# Mutating a minibinder against the LRP12 CUB domain

The target is the CUB domain of mouse low-density lipoprotein receptor-related protein 12 (LRP12).

Target sequence: CGQWLKYFYGTFNSPNYPDFYPPGSNCTWLIDTGDHRKVILRFTDFKLDGTGYGDYVKIYDGLEENPRKLLRVLTAFDSHAPLTVVSSSGQIRVHFCADKVNAARGFNATYQVD

Starting binder sequence: GSDEEEYEALYAALTPRERRIFRKAMRRVQRLFKEAFASVPDATPEEVERQFRRQAAEYIRVFARRREAERAQ

Computed backbone of the complex, before any changes:
């Protein structure tokens, strides 16, 4: 699952949000605004399963899945805070992966150019 | 540098229980970084650790702010 997001602002969420995301989810959102300005990505709600299995969100600066461009790796540890991530350009890649065991309500996110 | 000083101050302000929670979370994040860089054959262990440390600095700032807010309630 996932989508291409090309407008200068937008919103997206984990599958089924606010209900529990499906176990085994593997979703990618590509934010490509066509603008040079930084993108401010804000998670307005964030809850991942924390039983020690492989649920995470990786946020990259740019559209490539490049570990050298990782801005944040979010886990269940981040489930209680409003979260903001700022890119260096008009592009962000967001990858949500959930293992097959347990789930939680997931997340809701908004973004806008700075 | 000043980031290291800020990290040490924030970590010192945590209770022993909060430190255990934080360390457990950071071990998970560190594993995810190591796994991500497994696909980058020219990445050195020093580079991977540097990238992880940048995340840890951000995490402790967020974690400490949340802890202060909870204690104030």
């Amino acid at each position: 699952c996932g989508q291409w997001l090309k407008y200068f602002y937008g919103t997206f969420n984990s599958p089924n949000y606010p209900d529990f995301y499906p176990p085994g989810s593997n979703c990618t959102w590509l934010i490509d605004t066509g603008d040079h300005r930084k993108v401010i990505l804000r998670f307005t709600d964030f809850k991942l399963d924390g039983t020690g299995y492989g649920d995470y969100v990786k946020i990259y600066d740019g559209l490539e899945e490049n570990p050298r461009k990782l801005l944040r790796v979010l886990t269940a540890f981040d489930s209680h805070a409003p979260l903001t991530v700022v890119s260096s350009s008009g592009q962000i890649r967001v990858h949500f992966c959930a293992d097959k065991v347990n789930a939680a309500r997931g997340f809701n996110a908004t973004y806008q150019v700075d | 540098g000043s980031d290291e000083e800020e990290y040490e101050a924030l970590y010192a302000a945590l209770t022993p229980r909060e430190r255990r929670i934080f360390r457990k979370a950071m071990r998970r994040v560190q594993r995810l970084f190591k796994e991500a860089f497994a696909s980058v054959p020219d990445a050195t262990p020093e580079e991977v650790e540097r990238q992880f440390r940048r995340q840890a600095a951000e995490y402790i700032r967020v974690f400490a702010r949340r802890r202060e807010a909870e204690r104030a309630q």

Every structure and binding outcome here is computed rather than measured.

## Mutant 1

Do F33Y and F63Y leave the binder binding better or worse?

Prediction: Better. In binder helix 2, Phe33 touches the target's Val73, while Tyr33 also reaches Leu70. In helix 3, Tyr63 preserves the contact with target Phe77. Both keep their rings, and the wider packing at 33 may help, though neither mutation is tested alone. This mutant becomes the parent sequence.

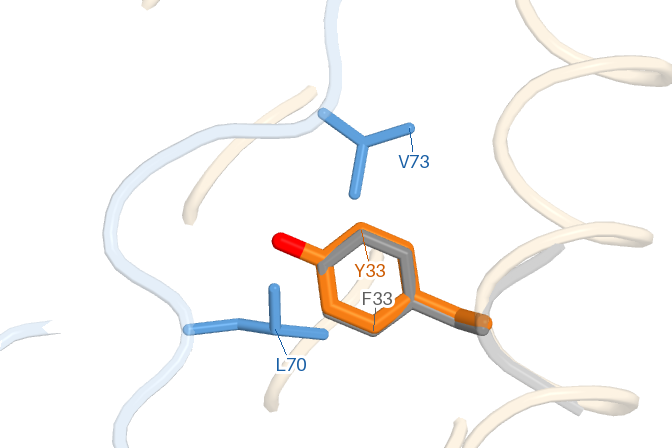
F33Y beside target Leu70 and Val73, with the old side chain gray, the new one orange and target residues blue. Throughout, dashed lines are the polar contacts of just the one model drawn; the text goes by what most predictions agree on, which may be fewer bonds.

## Mutant 2

Would A25L and R31K, both in helix 2, improve the binder?

Prediction: Probably not; it looks far worse. Leu25 adds target Tyr53 to alanine's contact with Phe77, while Lys31 gives up arginine's faint touch on Tyr53. Binder Met26 and Leu32 lose packing, so the bulkier leucine may be displacing the helix. The parent sequence stays.

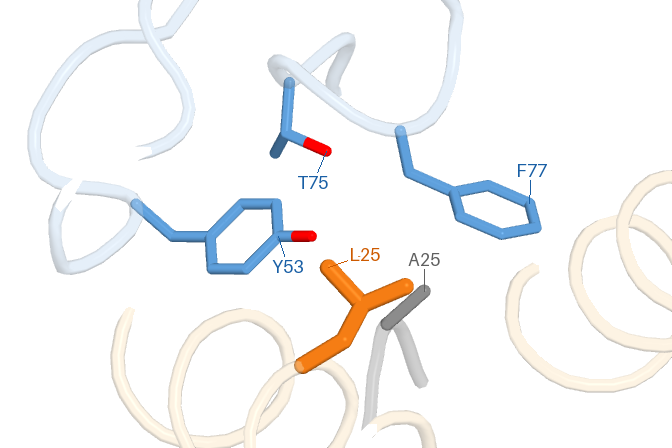
A25L with target Tyr53, Thr75 and Phe77.

## Mutant 3

Would F22S and R66I disrupt binding?

Prediction: Yes, severely. In helix 2, small, polar Ser22 cannot replace phenylalanine's packing against target Phe77. In helix 3, Ile66 touches target His80 but lacks arginine's hydrogen bond to the Pro82 backbone. Either loss could matter, and both mutations are dropped.

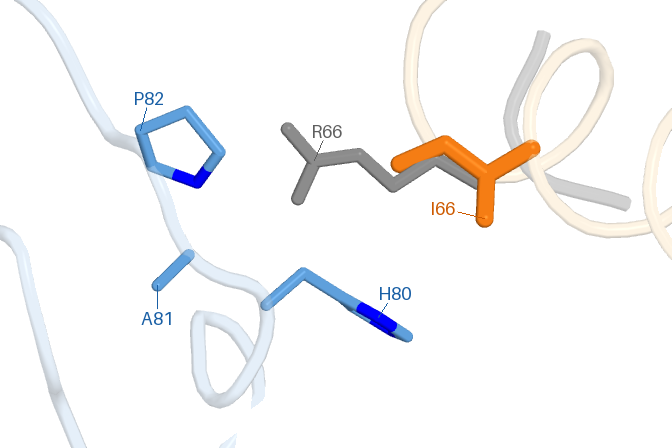
R66I with target His80, Ala81 and Pro82.

## Mutant 4

Do F37I and E47K cost anything in binding?

Prediction: Yes, a great deal. In the parent sequence, Phe37 of helix 2 rests on target Pro67 and Arg68, and Glu47 of helix 3 forms a salt bridge with Arg68. The mutant cannot be placed reliably on the target and is discarded. Plausibly lysine repels Arg68, while isoleucine covers less surface than the ring.

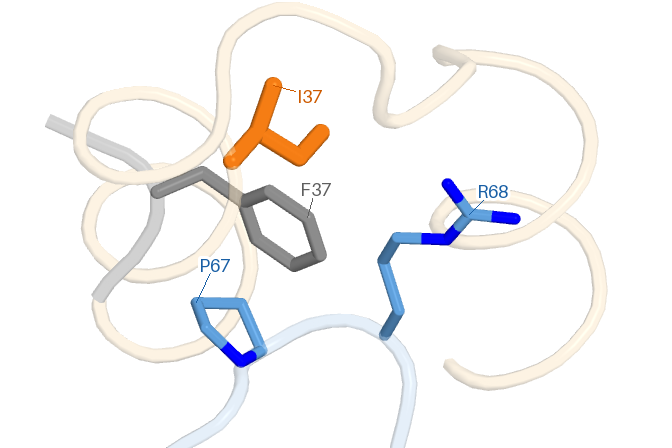
F37I with target Pro67 and Arg68.

## Mutant 5

How do V40Q and Y63H alter recognition of the target?

Prediction: Recognition worsens. Gln40, in the binder's loop between helices 2 and 3, keeps valine's contact with target Pro67 and adds a hydrogen bond to Arg68. The smaller, more polar His63 slips off target Phe77, as does binder Met26. That lost packing may outweigh the new bond. The parent sequence stands.

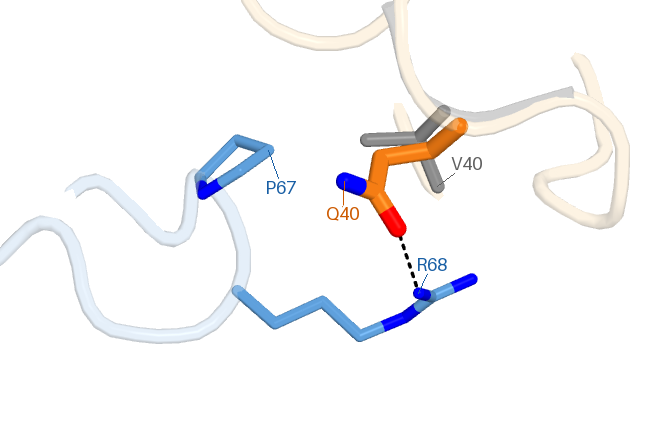
V40Q with target Pro67 and Arg68.

## Mutant 6

Is the pair A25R and E47D harmful or helpful?

Prediction: Harmful, apparently. Arg25 still touches target Phe77, Asp47 retains the salt bridge to Arg68, and binder Gln51 even gains hydrogen bonds to the target backbone. The contacts do not explain the decline. Neither mutation is kept.

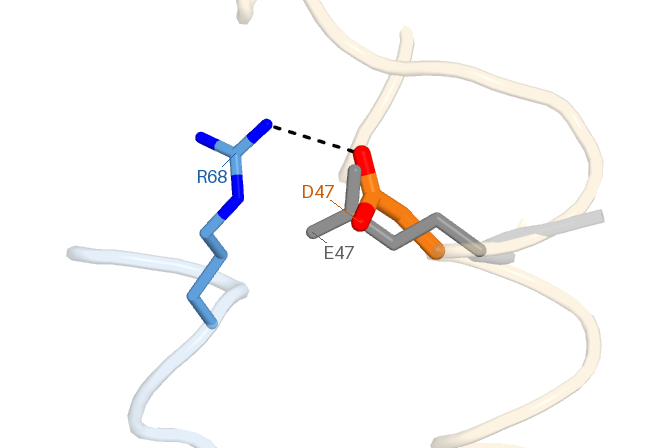
E47D with target Arg68.

## Mutant 7

With E47Q and R66T, is binding better or worse than in the parent sequence?

Prediction: Far worse. No trustworthy binding arrangement emerges. Glutamine resembles glutamate in shape but lacks the charge that pairs with target Arg68, and threonine is probably too short to reproduce arginine's bond to the target's Pro82 backbone. Both are set aside.

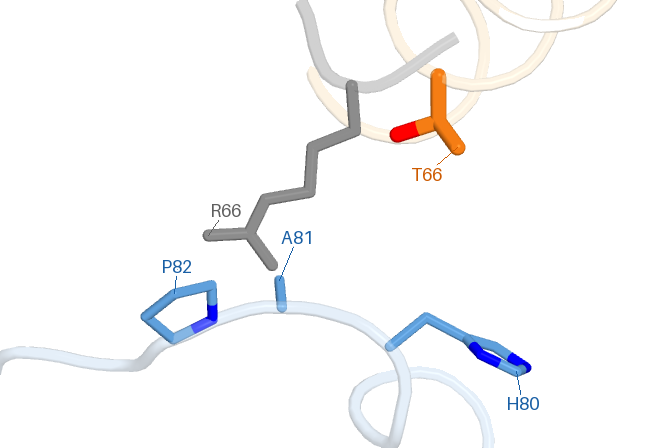
R66T with target His80, Ala81 and Pro82.

## Mutant 8

Would F22Y and Y63V make the binder better?

Prediction: Probably not; it looks worse. Binder Phe22 and Tyr63 both lie against target Phe77, whereas Tyr22 and Val63 only graze it. Removing the ring at 63 may loosen this cluster, since Tyr22 is still aromatic. The parent sequence is retained.

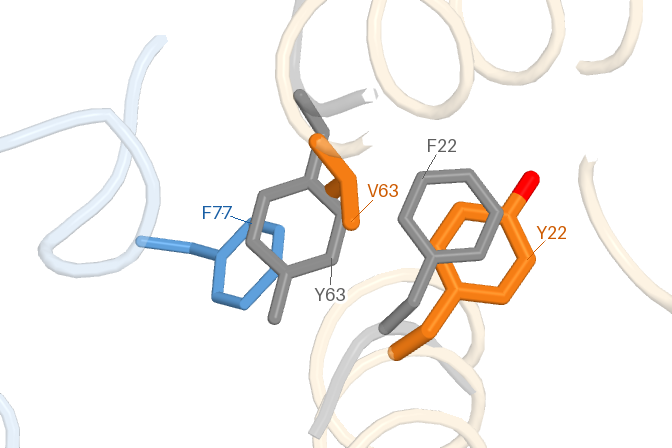
Y63V and F22Y with target Phe77.

## Mutant 9

Would F37M and V40L disrupt binding?

Prediction: Yes, binding is weakened. Met37 holds target Pro67 but loses phenylalanine's contact with Arg68. Leu40 now touches both, while binder Ala36 leaves Pro67. An aliphatic neighbour may be a poor substitute for a flat ring beside arginine. Neither mutation carries forward.

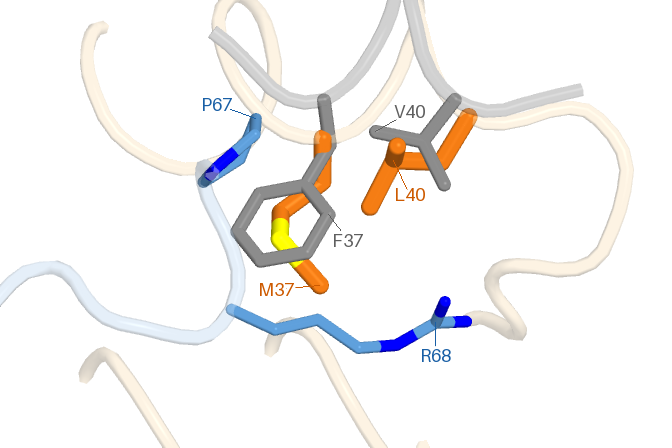
V40L and F37M with target Pro67 and Arg68.

## Mutant 10

Is there a binding cost to F37L and Y59H?

Prediction: Yes, a large one. Leu37 touches target Pro67 but not Arg68. In helix 3, His59 keeps tyrosine's hydrogen bonds to target Asp78 and the Val73 backbone, but trades packing on Arg72 and Asp78 for Phe77. With those bonds intact, the missing ring at 37 is a reasonable suspect. The mutant is dropped.

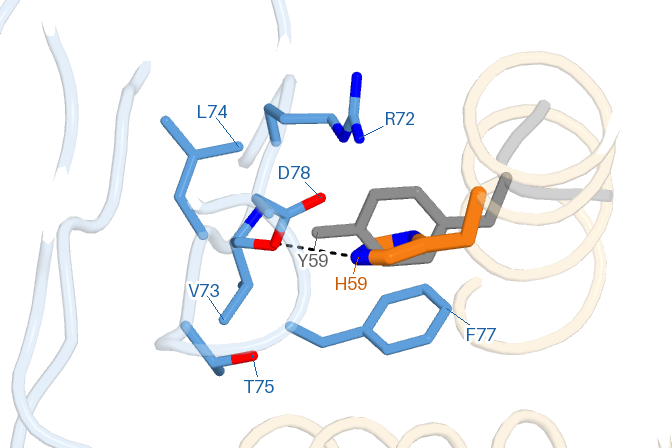
Y59H with target Arg72, Val73, Phe77 and Asp78.

## Mutant 11

What do R31N and E47R do to recognition of the target?

Prediction: Recognition worsens sharply. The modelled placement becomes unreliable. Binder Arg31 only brushes target Tyr53 in the parent sequence, so the likelier cause is Arg47, which puts a positive charge where glutamate pairs with target Arg68. The parent sequence remains.

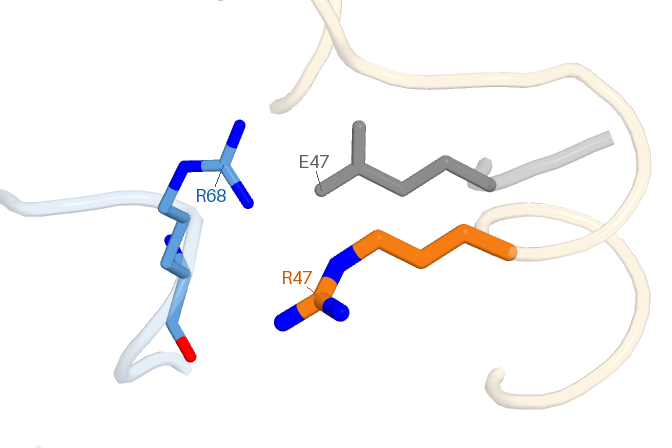
E47R with target Arg68.

## Mutant 12

Are F37E and D42G harmful or helpful together?

Prediction: Very harmful, apparently. No dependable complex is found. The pair removes both the ring against target Pro67 and Arg68 and the salt bridge from Asp42, in the binder's loop, to Arg68. Moving the negative charge to 37 seemingly cannot compensate, and both mutations are discarded.

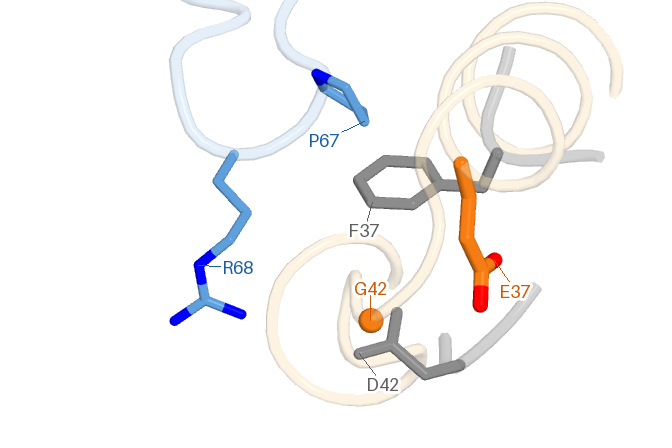
F37E and D42G with target Pro67 and Arg68.

## Mutant 13

Do E47D and R54V leave binding better or worse?

Prediction: Worse. Asp47 again preserves the salt bridge to target Arg68. In helix 3, Val54 cannot make arginine's hydrogen bonds to the backbone of target Leu70 and Leu71. That loss may matter, but both mutants carrying Asp47 decline, so the shorter acid could contribute. The parent sequence stays.

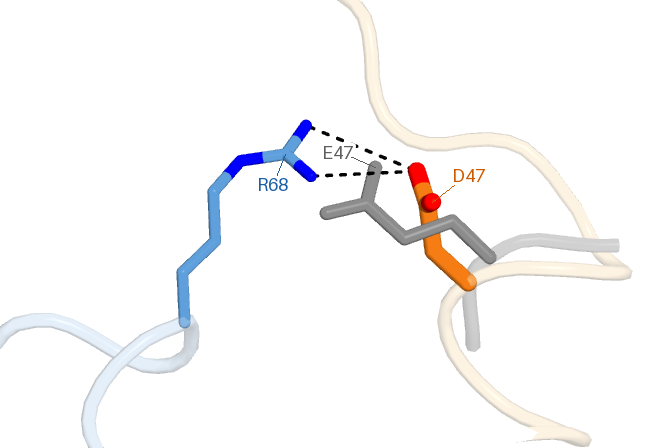
E47D with target Arg68.

## Mutant 14

Would R28N and A36E, both in helix 2, improve the binder?

Prediction: Probably, yes. Ala36 touches only target Pro67, whereas Glu36 forms a salt bridge with Lys58, hydrogen-bonds to Tyr60 and packs against Tyr60, Pro67 and Leu70. Asn28 exchanges arginine's bond to the target's Gly50 backbone for contact with Tyr53. Glutamate's reach and complementary charge offer the likeliest explanation, though it is not tested alone. This is the new parent sequence.

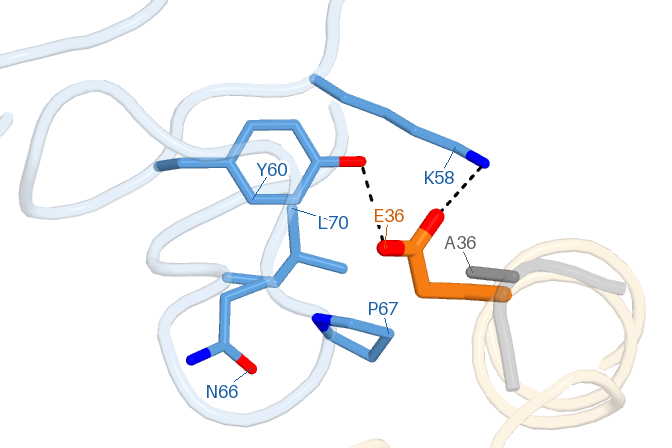
A36E with target Lys58, Tyr60, Pro67 and Leu70.

## Mutant 15

Would F37L and D42E disrupt binding?

Prediction: Yes, severely. Leu37 again loses target Arg68, and Glu42 replaces aspartate's salt bridge to that residue with a backbone hydrogen bond. Keeping a charge does not ensure keeping its geometry, and the weaker hold on Arg68 probably explains the drop. Neither mutation is adopted.

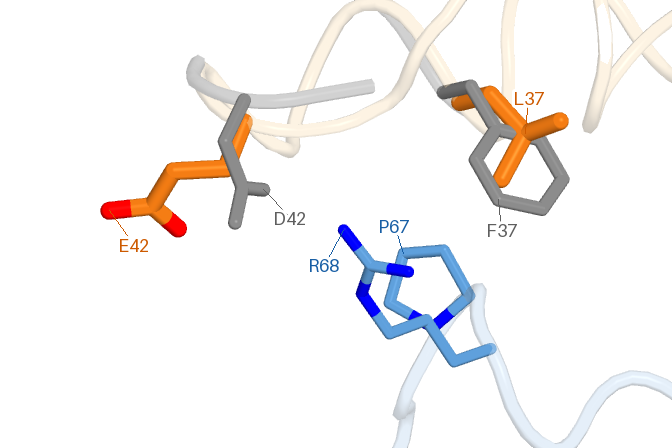
F37L and D42E with target Pro67 and Arg68.

## Mutant 16

Do F22Y and Y59V cost anything in binding?

Prediction: No, binding improves. Tyr22 maintains the packing on target Phe77. Val59 also keeps Phe77, but surrenders tyrosine's contacts with Asp78 and its bond to the Val73 backbone. Binder Ile21 now reaches Phe77, and Arg66 bonds to target His80. The smaller valine may let the helices settle around Phe77, here with Tyr63 present, unlike in mutant 8. Both mutations join the parent sequence.

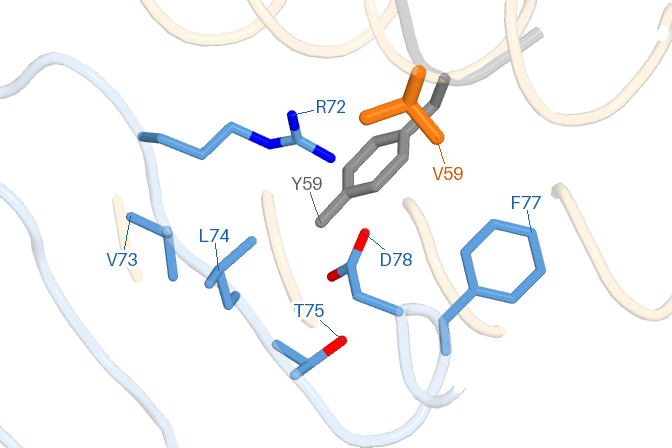
Y59V with target Arg72, Val73, Phe77 and Asp78.

## Mutant 17

How do F37L and Q55L alter recognition of the target?

Prediction: Recognition becomes much worse. Leu37 makes no lasting target contact. In helix 3, Gln55 packs on target Arg72 and Val73 and bonds to the Val73 backbone, while nonpolar Leu55 touches only Leu70. Binder Tyr22 also leaves Phe77, suggesting a wider shift. The parent sequence stands.

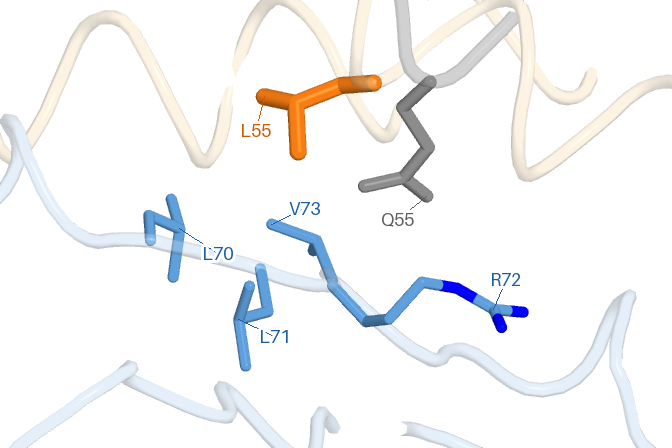
Q55L with target Leu70, Leu71, Arg72 and Val73.

## Mutant 18

Is the helix 3 pair Q55N and R67M harmful or helpful?

Prediction: Helpful, apparently. The shorter Asn55 keeps the hydrogen bond to the target's Val73 backbone but sheds glutamine's packing. Binder position 67 has no steady target contact before or after, and binder Arg66 loses its bond to His80. These contacts leave the gain unexplained. The mutant becomes the parent sequence.

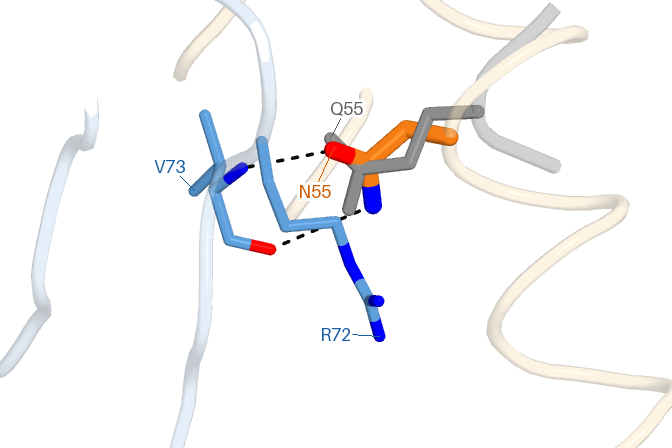
Q55N with target Arg72 and Val73.

## Mutant 19

Do E36K and Y63W leave binding better or worse?

Prediction: Far worse. The mutant has no convincing placement on the target. Lysine at 36 would face the like charge of target Lys58, undoing glutamate's salt bridge, and tryptophan may be too bulky for tyrosine's place beside Phe77. Both mutations are dropped.

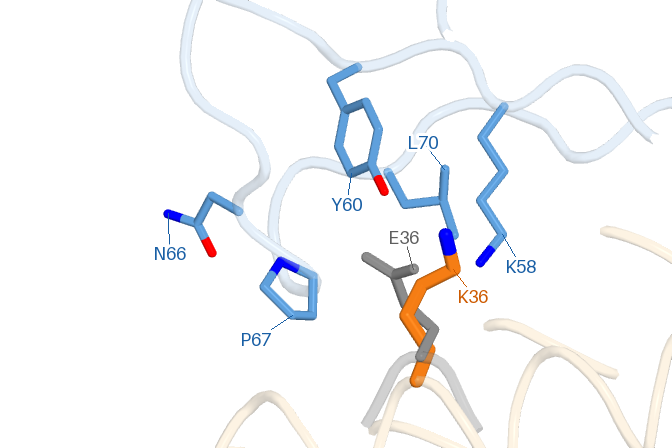
E36K, with the mutant laid onto the parent sequence's pose, beside target Lys58, Tyr60, Pro67 and Leu70.

## What this target wants from a binder

The best design is mutant 18, which carries F22Y, R28N, F33Y, A36E, Q55N, Y59V, F63Y and R67M. It has a confidently modelled interface and is predicted to bind far better than the starting binder.

Final binder sequence: GSDEEEYEALYAALTPRERRIYRKAMRNVQRLYKEEFASVPDATPEEVERQFRRNAAEVIRVYARRMEAERAQ

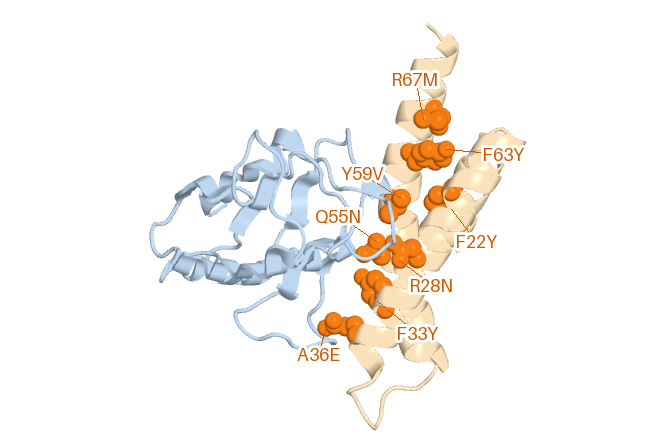
The final complex, with the target pale blue, the binder pale orange and side chains that differ from the start as orange spheres.

Because the mutations come in pairs, each positional preference is an inference. Around target Pro67 and Arg68, the predictions favor binder Phe37 and Val40, with Asp42 and Glu47 supplying salt bridges. Every mutant altering one of these fares worse, even when the replacement is similar. Beside target Lys58 and Tyr60, they favor glutamate at binder position 36.

Around target Phe77, the predictions favor aromatic rings at binder positions 22 and 63, a small alanine at 25 and a compact valine at 59. Binder Leu32 and Tyr33 cover the nonpolar patch at target Tyr56, Leu70 and Val73, an amide at 55 bonds to the Val73 backbone, and Asn28 rests on target Tyr53.

The predictions argue against positive charge at binder positions 36 and 47, bulk at 25, and losing the rings at 22, 37 or 63. Above all, they favor keeping the ring and both acids around target Arg68.